# Nanobody design against a multiubiquitin domain-containing protein from Actinomycetes

Target sequence: MTATRTEPLAGSERQKEKDFVIVVNGVQHDLESAILHYEELVAIAFPVPPAPDTRYTVTYRKAKDPNHEGSLAPGQWVEVKKKGTIINVKTTNRS

Starting nanobody, numbered sequentially along the chain: QVQLQESGGGLVQPGGSLRLSCAASGTSSKMFYMGWYRQAPGKERELVASIYISGGTNYAESVEGRFTISRDNVKNTLYLQMNSLKPEDTAMYYCRDTITNSWGQGTQVTVSS

This is the structural model for those sequences.
Amino acid sequence: MTATRTEPLAGSERQKEKDFVIVVNGVQHDLESAILHYEELVAIAFPVPPAPDTRYTVTYRKAKDPNHEGSLAPGQWVEVKKKGTIINVKTTNRS
Amino acid sequence: QVQLQESGGGLVQPGGSLRLSCAASGTSSKMFYMGWYRQAPGKERELVASIYISGGTNYAESVEGRFTISRDNVKNTLYLQMNSLKPEDTAMYYCRDTITNSWGQGTQVTVSS
């Protein structure tokens, strides 16, 4: 889709394809973008924030080459495959 | 700081439609995780729909198939298209940026014959 508002597939709104299927903490999510941000992954896993200073460990596997596994820090993102990418989000500072 | 302003509420007959808008402003907002909530008189505020920056969505069971959440990242605006409205949808509707825990002041939706 181009930047023109006039064509819009093109009315002001068009149906977007949810082409990307990922798993976060064992739960499937259908997404429109291959780019997943640390912040949204934390929110997907923990929609109710547990505490203001909670730290999270965000890891991924089977993401898009060349870095198909690793971890994310705040402000970082990962590019995922159309399907098969697995994300785990854990809180830290728990006994 | 993120500032949120809702609009688009009103009075509508059962079966009608409304489109709510929520304009986001402020420094550094990327709207990573946004939601619409509603509160009817005497009831607790409840989640209606949410959307992530990547386009993943969630809906309350009571509105699924009738409401559609969407976003326009160029305009920094969140939308809720509400179709097939019912009297039980009557409530004050609030926009929330979940990451910053910011709320708008709300827009009233009233569904009455």

All structures and binding outcomes here are computed predictions, with no measured affinities behind them.

1. Binder Phe32 (CDR1) rests against target His37 and Glu39, Gly55 (CDR2) grazes target Lys18 and Glu32, and Ile99 (CDR3) grazes target Glu39 and Ala43. How do Phe32Tyr, Gly55Pro and Ile99Val together alter the predicted interaction? Result: It is greatly diminished, and the starting design remains the parent. No reliable binding position emerges. Proline may strain CDR2, but the changes cannot be judged separately.

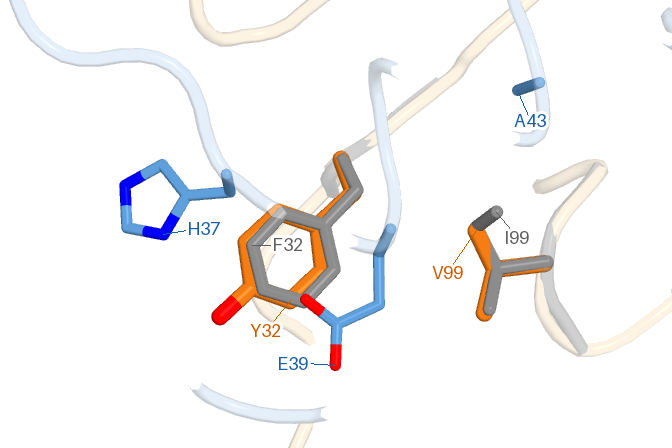
Phe32Tyr and Ile99Val near target His37, Glu39 and Ala43, with old side chains gray, new ones orange and target residues blue. Only one of the repeated predictions is pictured each time, with dashes for its possible hydrogen bonds; the description keeps to bonds found in a majority of the models.

2. Binder Gly55 lies lightly against target Lys18 and Glu32. Is Gly55Arg likely to gain or lose affinity? Result: It is likely to lose a great deal. The modelled docking becomes uncertain. Arginine could in principle pair with glutamate, but this loop may need glycine's small size or backbone freedom.

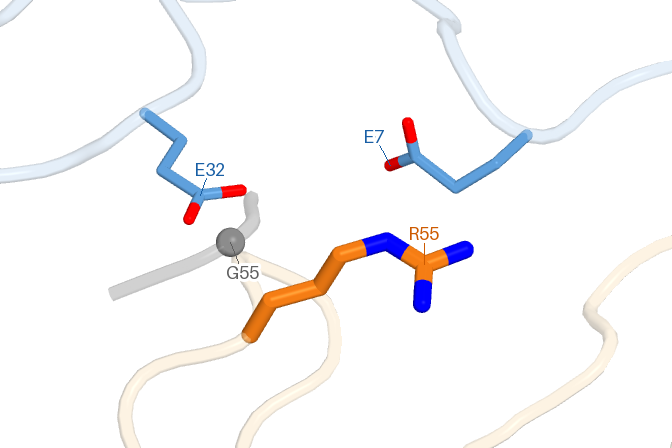
Gly55Arg with target Glu7 and Glu32.

3. Binder Tyr52, in CDR2, lies against the target's helical residues Glu40, Ala43 and Ile44. Would Tyr52Asn strengthen the predicted grip? Result: No, it weakens it sharply. The binder has no dependable placement, and asparagine's amide apparently cannot make up for the ring's lost packing.

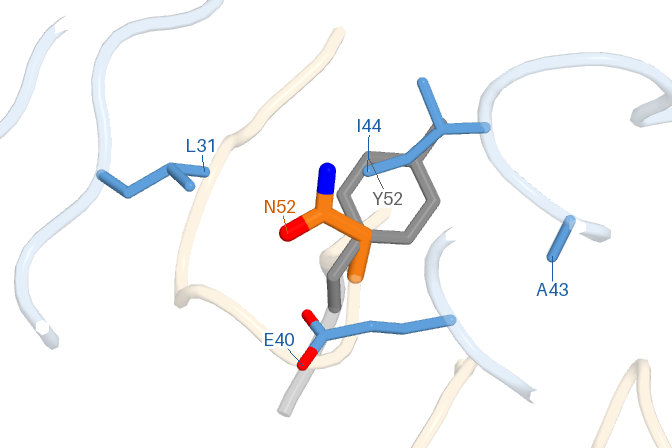
Tyr52Asn with target Leu31, Glu40, Ala43 and Ile44.

4. Binder Ser54, in CDR2, touches target Leu31, hydrogen-bonds backbone to backbone with target Glu32 and Ser33, and bonds to target Glu40 through both backbone and side chain. Would discarding Ser54Ile mean missing a better binder? Result: No, predicted binding falls steeply. The complex is poorly defined, plausibly because isoleucine removes the hydroxyl and crowds a tight polar site.

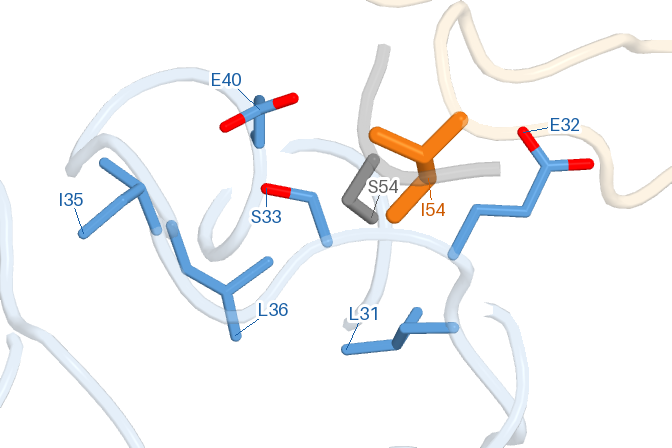
Ser54Ile with target Leu31, Glu32, Ser33 and Glu40.

5. Binder Gly55 only brushes target Lys18 and Glu32. What does Gly55Trp do to the predicted interaction? Result: It is much diminished. As with arginine, no trustworthy arrangement appears, suggesting that slight contact does not mean spare room.

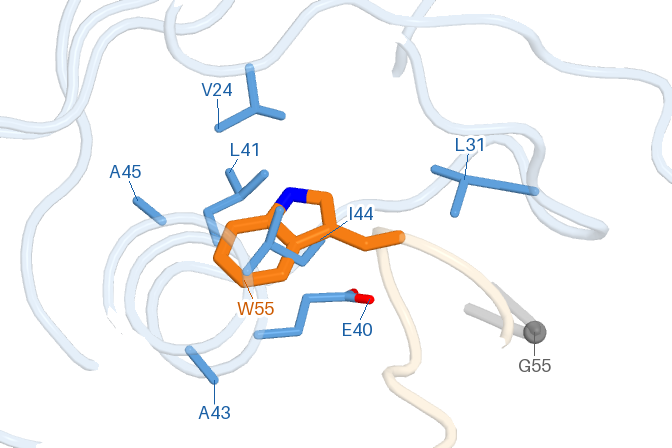
Gly55Trp with target Leu31, Glu40, Ala43 and Ile44.

6. Binder Phe32 meets target His37 and Glu39, Tyr52 covers target Glu40, Ala43 and Ile44, and Ser54 bonds to target Glu32, Ser33 and Glu40. Should Phe32Arg, Tyr52Leu and Ser54Gln together raise or lower affinity? Result: They are predicted to lower it. The binder's placement is doubtful. Losing two rings and the serine hydroxyl offers several possible causes.

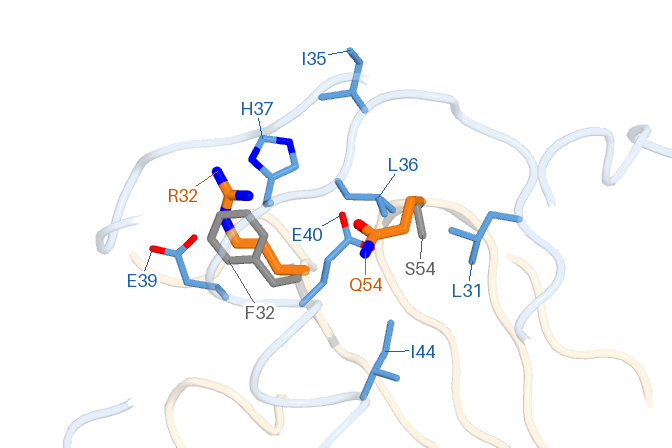
Ser54Gln and Phe32Arg with target Leu31, His37, Glu39 and Glu40.

7. Binder Tyr52 leans on target Glu40, Ala43 and Ile44. Would Tyr52Ser tighten the predicted grip? Result: Yes, greatly, and this variant becomes the parent. Ser52 hydrogen-bonds to Glu40 while still touching it and Ile44. The binder shifts, bringing its Phe32 against Glu40 and its Tyr33 against Ile44. A short hydroxyl side chain probably allows a closer fit, with a bonding geometry that the longer asparagine cannot match.

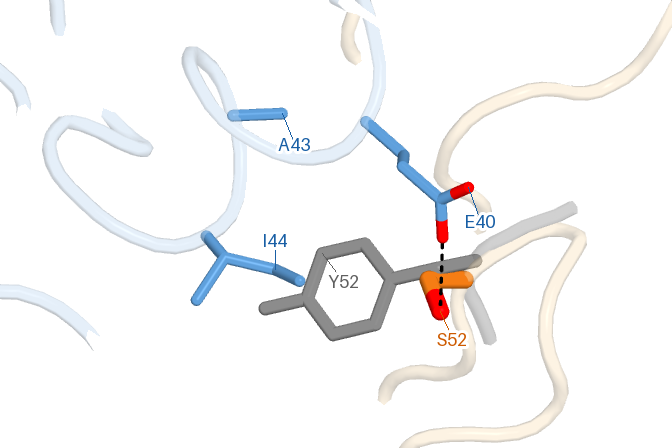
Tyr52Ser with target Glu40, Ala43 and Ile44.

8. Binder Phe32 now contacts target His37, Glu39 and Glu40. In CDR2, Gly56 skims target Asp30 and Leu31, and Thr57 hydrogen-bonds to target Lys18. Would passing over Phe32Arg with Gly56Met and Thr57Tyr forfeit a better binder? Result: No, predicted binding is far poorer. No clear docking survives. Nearby glutamates do not ensure success for a design carrying arginine, though the added CDR2 bulk could equally be responsible.

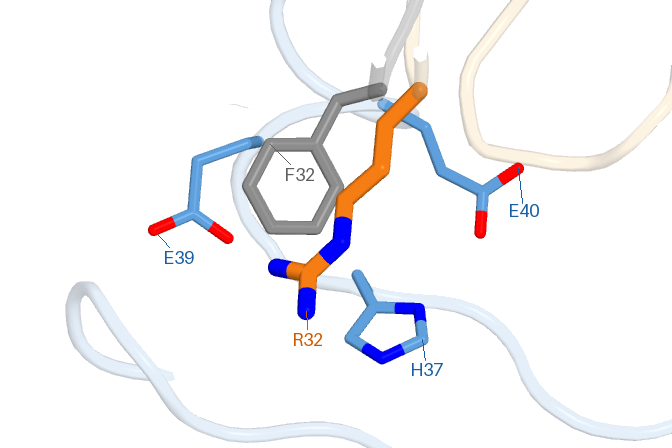
Phe32Arg with target His37, Glu39 and Glu40.

9. Binder Phe32 sits against target His37, Glu39 and Glu40, Gly56 skims target Asp30 and Leu31, and Ile99 touches target Glu39. How do Phe32Tyr, Gly56Ser and Ile99Tyr affect the predicted interaction? Result: It is enhanced, making this the new parent. Both tyrosines keep their predecessors' partners, and Ser56 touches and hydrogen-bonds to target His29. In CDR3, Arg96 gains a hydrogen bond to the backbone of target Pro47, and Thr98 meets target Ala43. Hydroxyls may suit this polar surface, but no single change can take the credit.

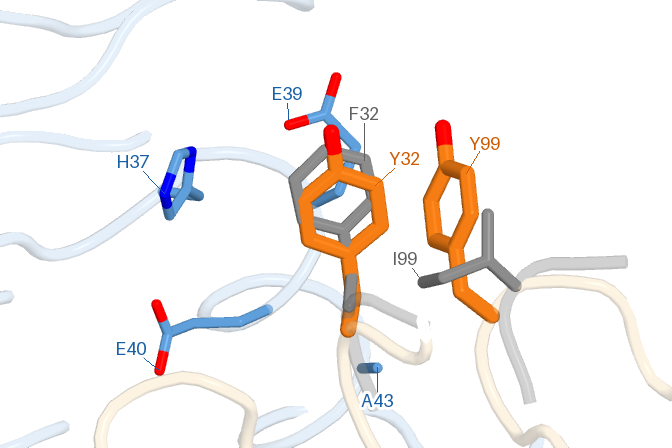
Phe32Tyr and Ile99Tyr with target His37, Glu39, Glu40 and Ala43.

10. Binder Tyr33, in CDR1, covers target Ala43 and Ile44, Ser56 bonds to target His29, and Tyr99 rests on target Glu39. Is affinity likely to rise or fall with Tyr33Trp, Ser56Glu and Tyr99Gly? Result: It is likely to fall far. The binding arrangement is unresolved. A larger ring, extra negative charge near an acidic surface and lost CDR3 packing could each contribute.

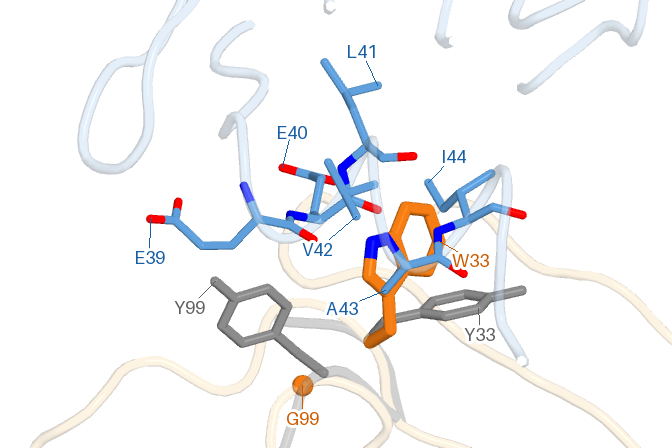
Tyr33Trp and Tyr99Gly with target Glu39, Glu40, Ala43 and Ile44.

11. Binder Tyr32 spans target His37, Glu39 and Glu40. Would Tyr32Leu strengthen the predicted hold? Result: No, it weakens it greatly. Leucine keeps His37 and Glu39 but loses Glu40, and the binder shifts. Its Ser56 reaches target Ile44, while its Arg96 and Thr98 lose their contacts with target Pro47 and Ala43. A flat ring at 32 seems to help set the angle of approach.

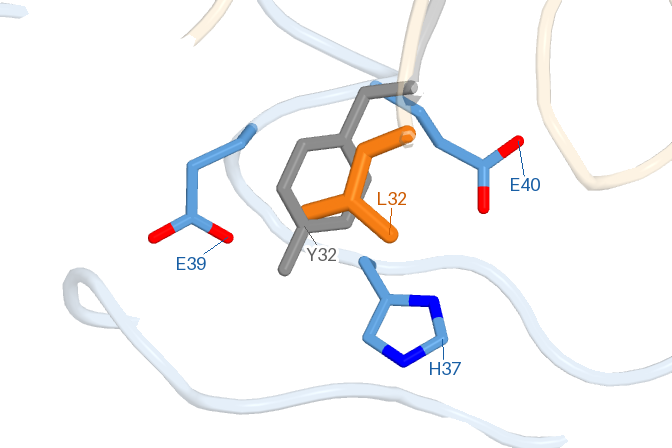
Tyr32Leu with target His37, Glu39 and Glu40.

12. Binder Tyr32 lies across target His37, Glu39 and Glu40, Ser54 bonds to target Glu32, Ser33 and Glu40, and Thr57 bonds to target Lys18. Would omitting Tyr32His with Ser54Asn and Thr57Val overlook a better binder? Result: No, predicted binding declines severely. The binder finds no convincing position. All three changes remove hydroxyls, and two of these probably support CDR2's hydrogen bonding.

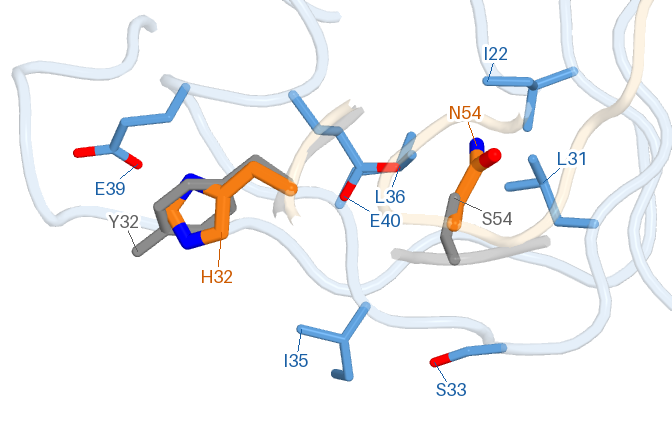
Ser54Asn and Tyr32His with target Leu31, Ser33, Glu39 and Glu40.

13. Binder Thr98 nestles against target Ala43 and Pro47. How does Thr98Asp alter the predicted interaction? Result: It is strongly diminished. The docking is unreliable, perhaps because a charged carboxylate is costly to bury against these nonpolar residues.

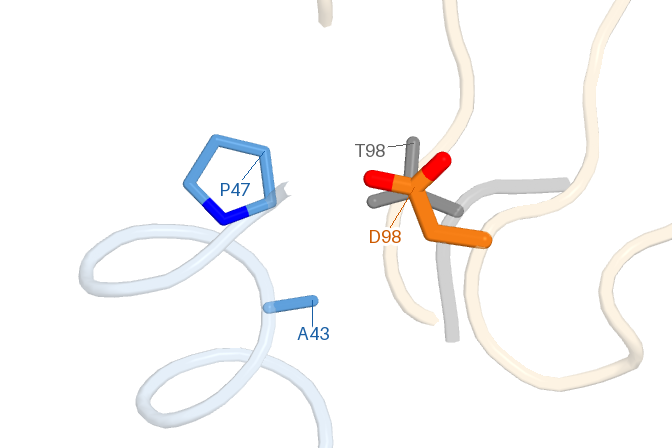
Thr98Asp with target Ala43 and Pro47.

14. Binder Tyr33 contacts target Ala43 and Ile44, Ser52 bonds to target Glu40 and touches Ile44, and Tyr99 meets target Glu39. Are Tyr33Asn, Ser52Tyr and Tyr99Ile likely to gain or lose affinity? Result: A large loss is likely. The complex is left ill-defined. Restoring Tyr52 reverses the change from trial 7 and may hurt, though the other two changes could also matter.

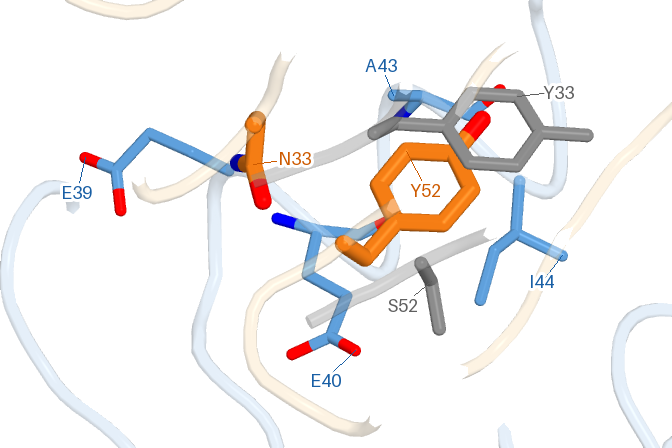
Ser52Tyr and Tyr33Asn with target Glu39, Glu40, Ala43 and Ile44.

15. Binder Ser54 hydrogen-bonds to target Glu40 and the backbone of target Glu32 and Ser33. Would Ser54His firm up the predicted grip? Result: No, it loosens it considerably. No stable placement is predicted. Histidine can form hydrogen bonds, but its ring is probably too large here.

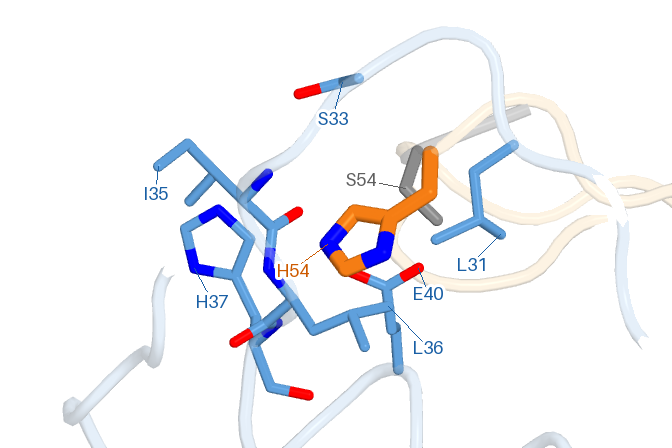
Ser54His with target Leu31, Ser33, His37 and Glu40.

16. Binder Ser54 links target Glu32, Ser33 and Glu40. Would leaving out Ser54Asn, taken alone, mean missing a better binder? Result: No, predicted binding drops sharply, and the docking is again uncertain. Even a modest amide seems unable to reproduce serine's fit, and this change could suffice to explain trial 12.

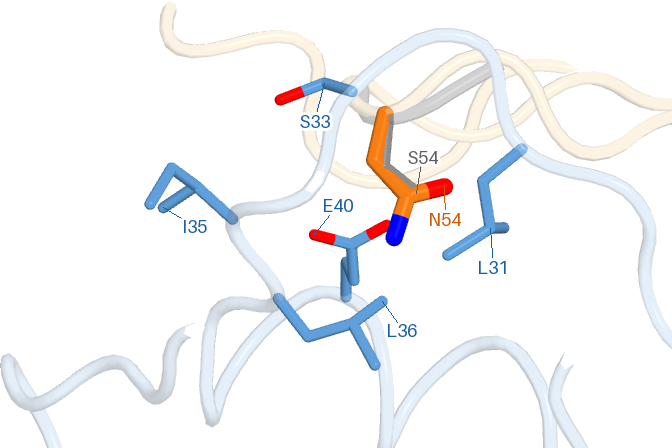
Ser54Asn with target Leu31, Ser33, Leu36 and Glu40.

17. Binder Tyr33 rests on target Ala43 and Ile44, Ser52 bonds to target Glu40, and Asn101 in CDR3 makes no lasting target contact. What do Tyr33Gly, Ser52Tyr and Asn101Arg do to the predicted interaction? Result: It is greatly diminished, with no credible binding position. As in trial 14, losing both the ring at 33 and the serine at 52 is a plausible cause.

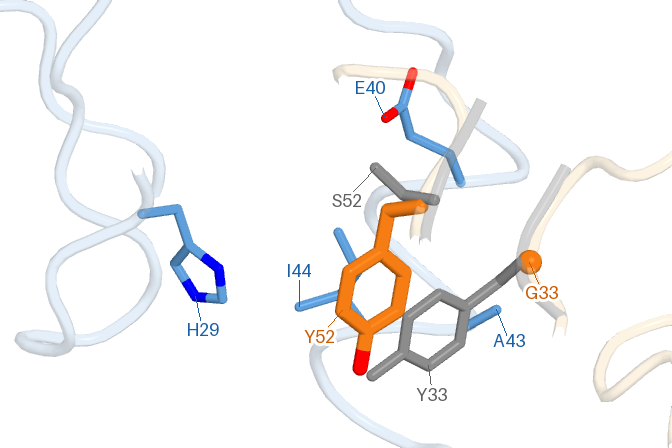
Ser52Tyr and Tyr33Gly with target His29, Glu40, Ala43 and Ile44.

18. Binder Tyr33 touches target Ala43 and Ile44, Ser56 bonds to target His29, and Arg96 bonds to the backbone of target Pro47. Should affinity rise or fall with Tyr33Phe, Ser56Asn and Arg96Ser? Result: Probably neither; predicted affinity holds, and the parent stays. Phe33 keeps the same packing, but Ser96 loses contact. The binder shifts, and Asn56 trades His29 for target Leu31, Glu40 and the backbone of Glu32 and Ser33. Binder Ser54 gives up Glu32 and bonds to target His37 and the Ile35 backbone, while binder Tyr32 and Ile53 leave Glu40. Gains and losses appear to balance.

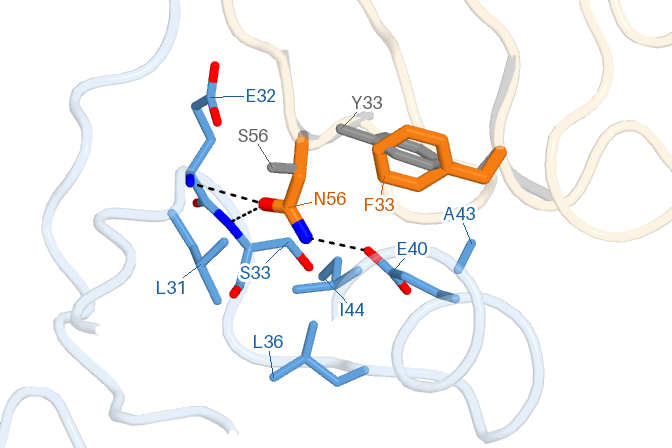
Ser56Asn and Tyr33Phe with target Leu31, Glu32, Ser33, Glu40, Ala43 and Ile44.

The best design overall comes from trial 9 and carries Phe32Tyr, Tyr52Ser, Gly56Ser and Ile99Tyr. It is predicted to bind far better than the start, with a confidently modelled interface.

Final sequence: QVQLQESGGGLVQPGGSLRLSCAASGTSSKMYYMGWYRQAPGKERELVASISISGSTNYAESVEGRFTISRDNVKNTLYLQMNSLKPEDTAMYYCRDTYTNSWGQGTQVTVSS

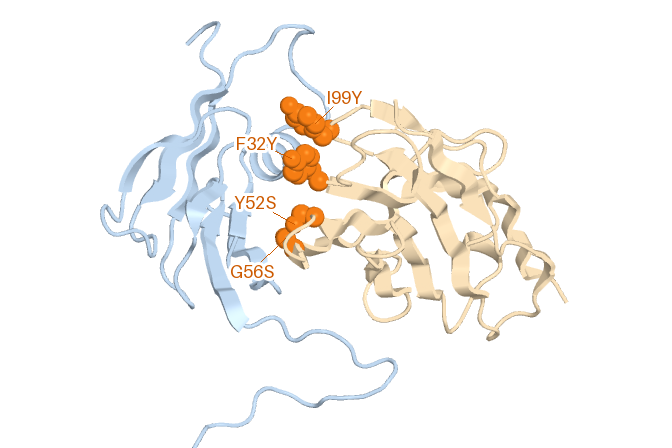
The final complex, with the target pale blue, the binder pale orange and side chains that differ from the start as orange spheres.

For this target, the predictions favor a compact, polar CDR2 around target Glu40. Binder Ser52 and Ser54 hydrogen-bond to that glutamate, Ile53 rests against it, and Ser54 also bonds to the target's Glu32–Ser33 backbone. Binder Gly55 and Thr57 engage target Lys18, and a small polar residue at 56 appears suitable.

They also favor aromatic rings at binder position 32, against target His37, Glu39 and Glu40, and at 33, against target Ala43 and Ile44. In CDR3, uncharged Thr98 fits target Ala43 and Pro47. Binder Tyr99 and Arg96 add contacts, though neither is shown to be essential. The changes to avoid, on these predictions, are larger side chains at 52, 54 or 55, leucine at 32 and aspartate at 98.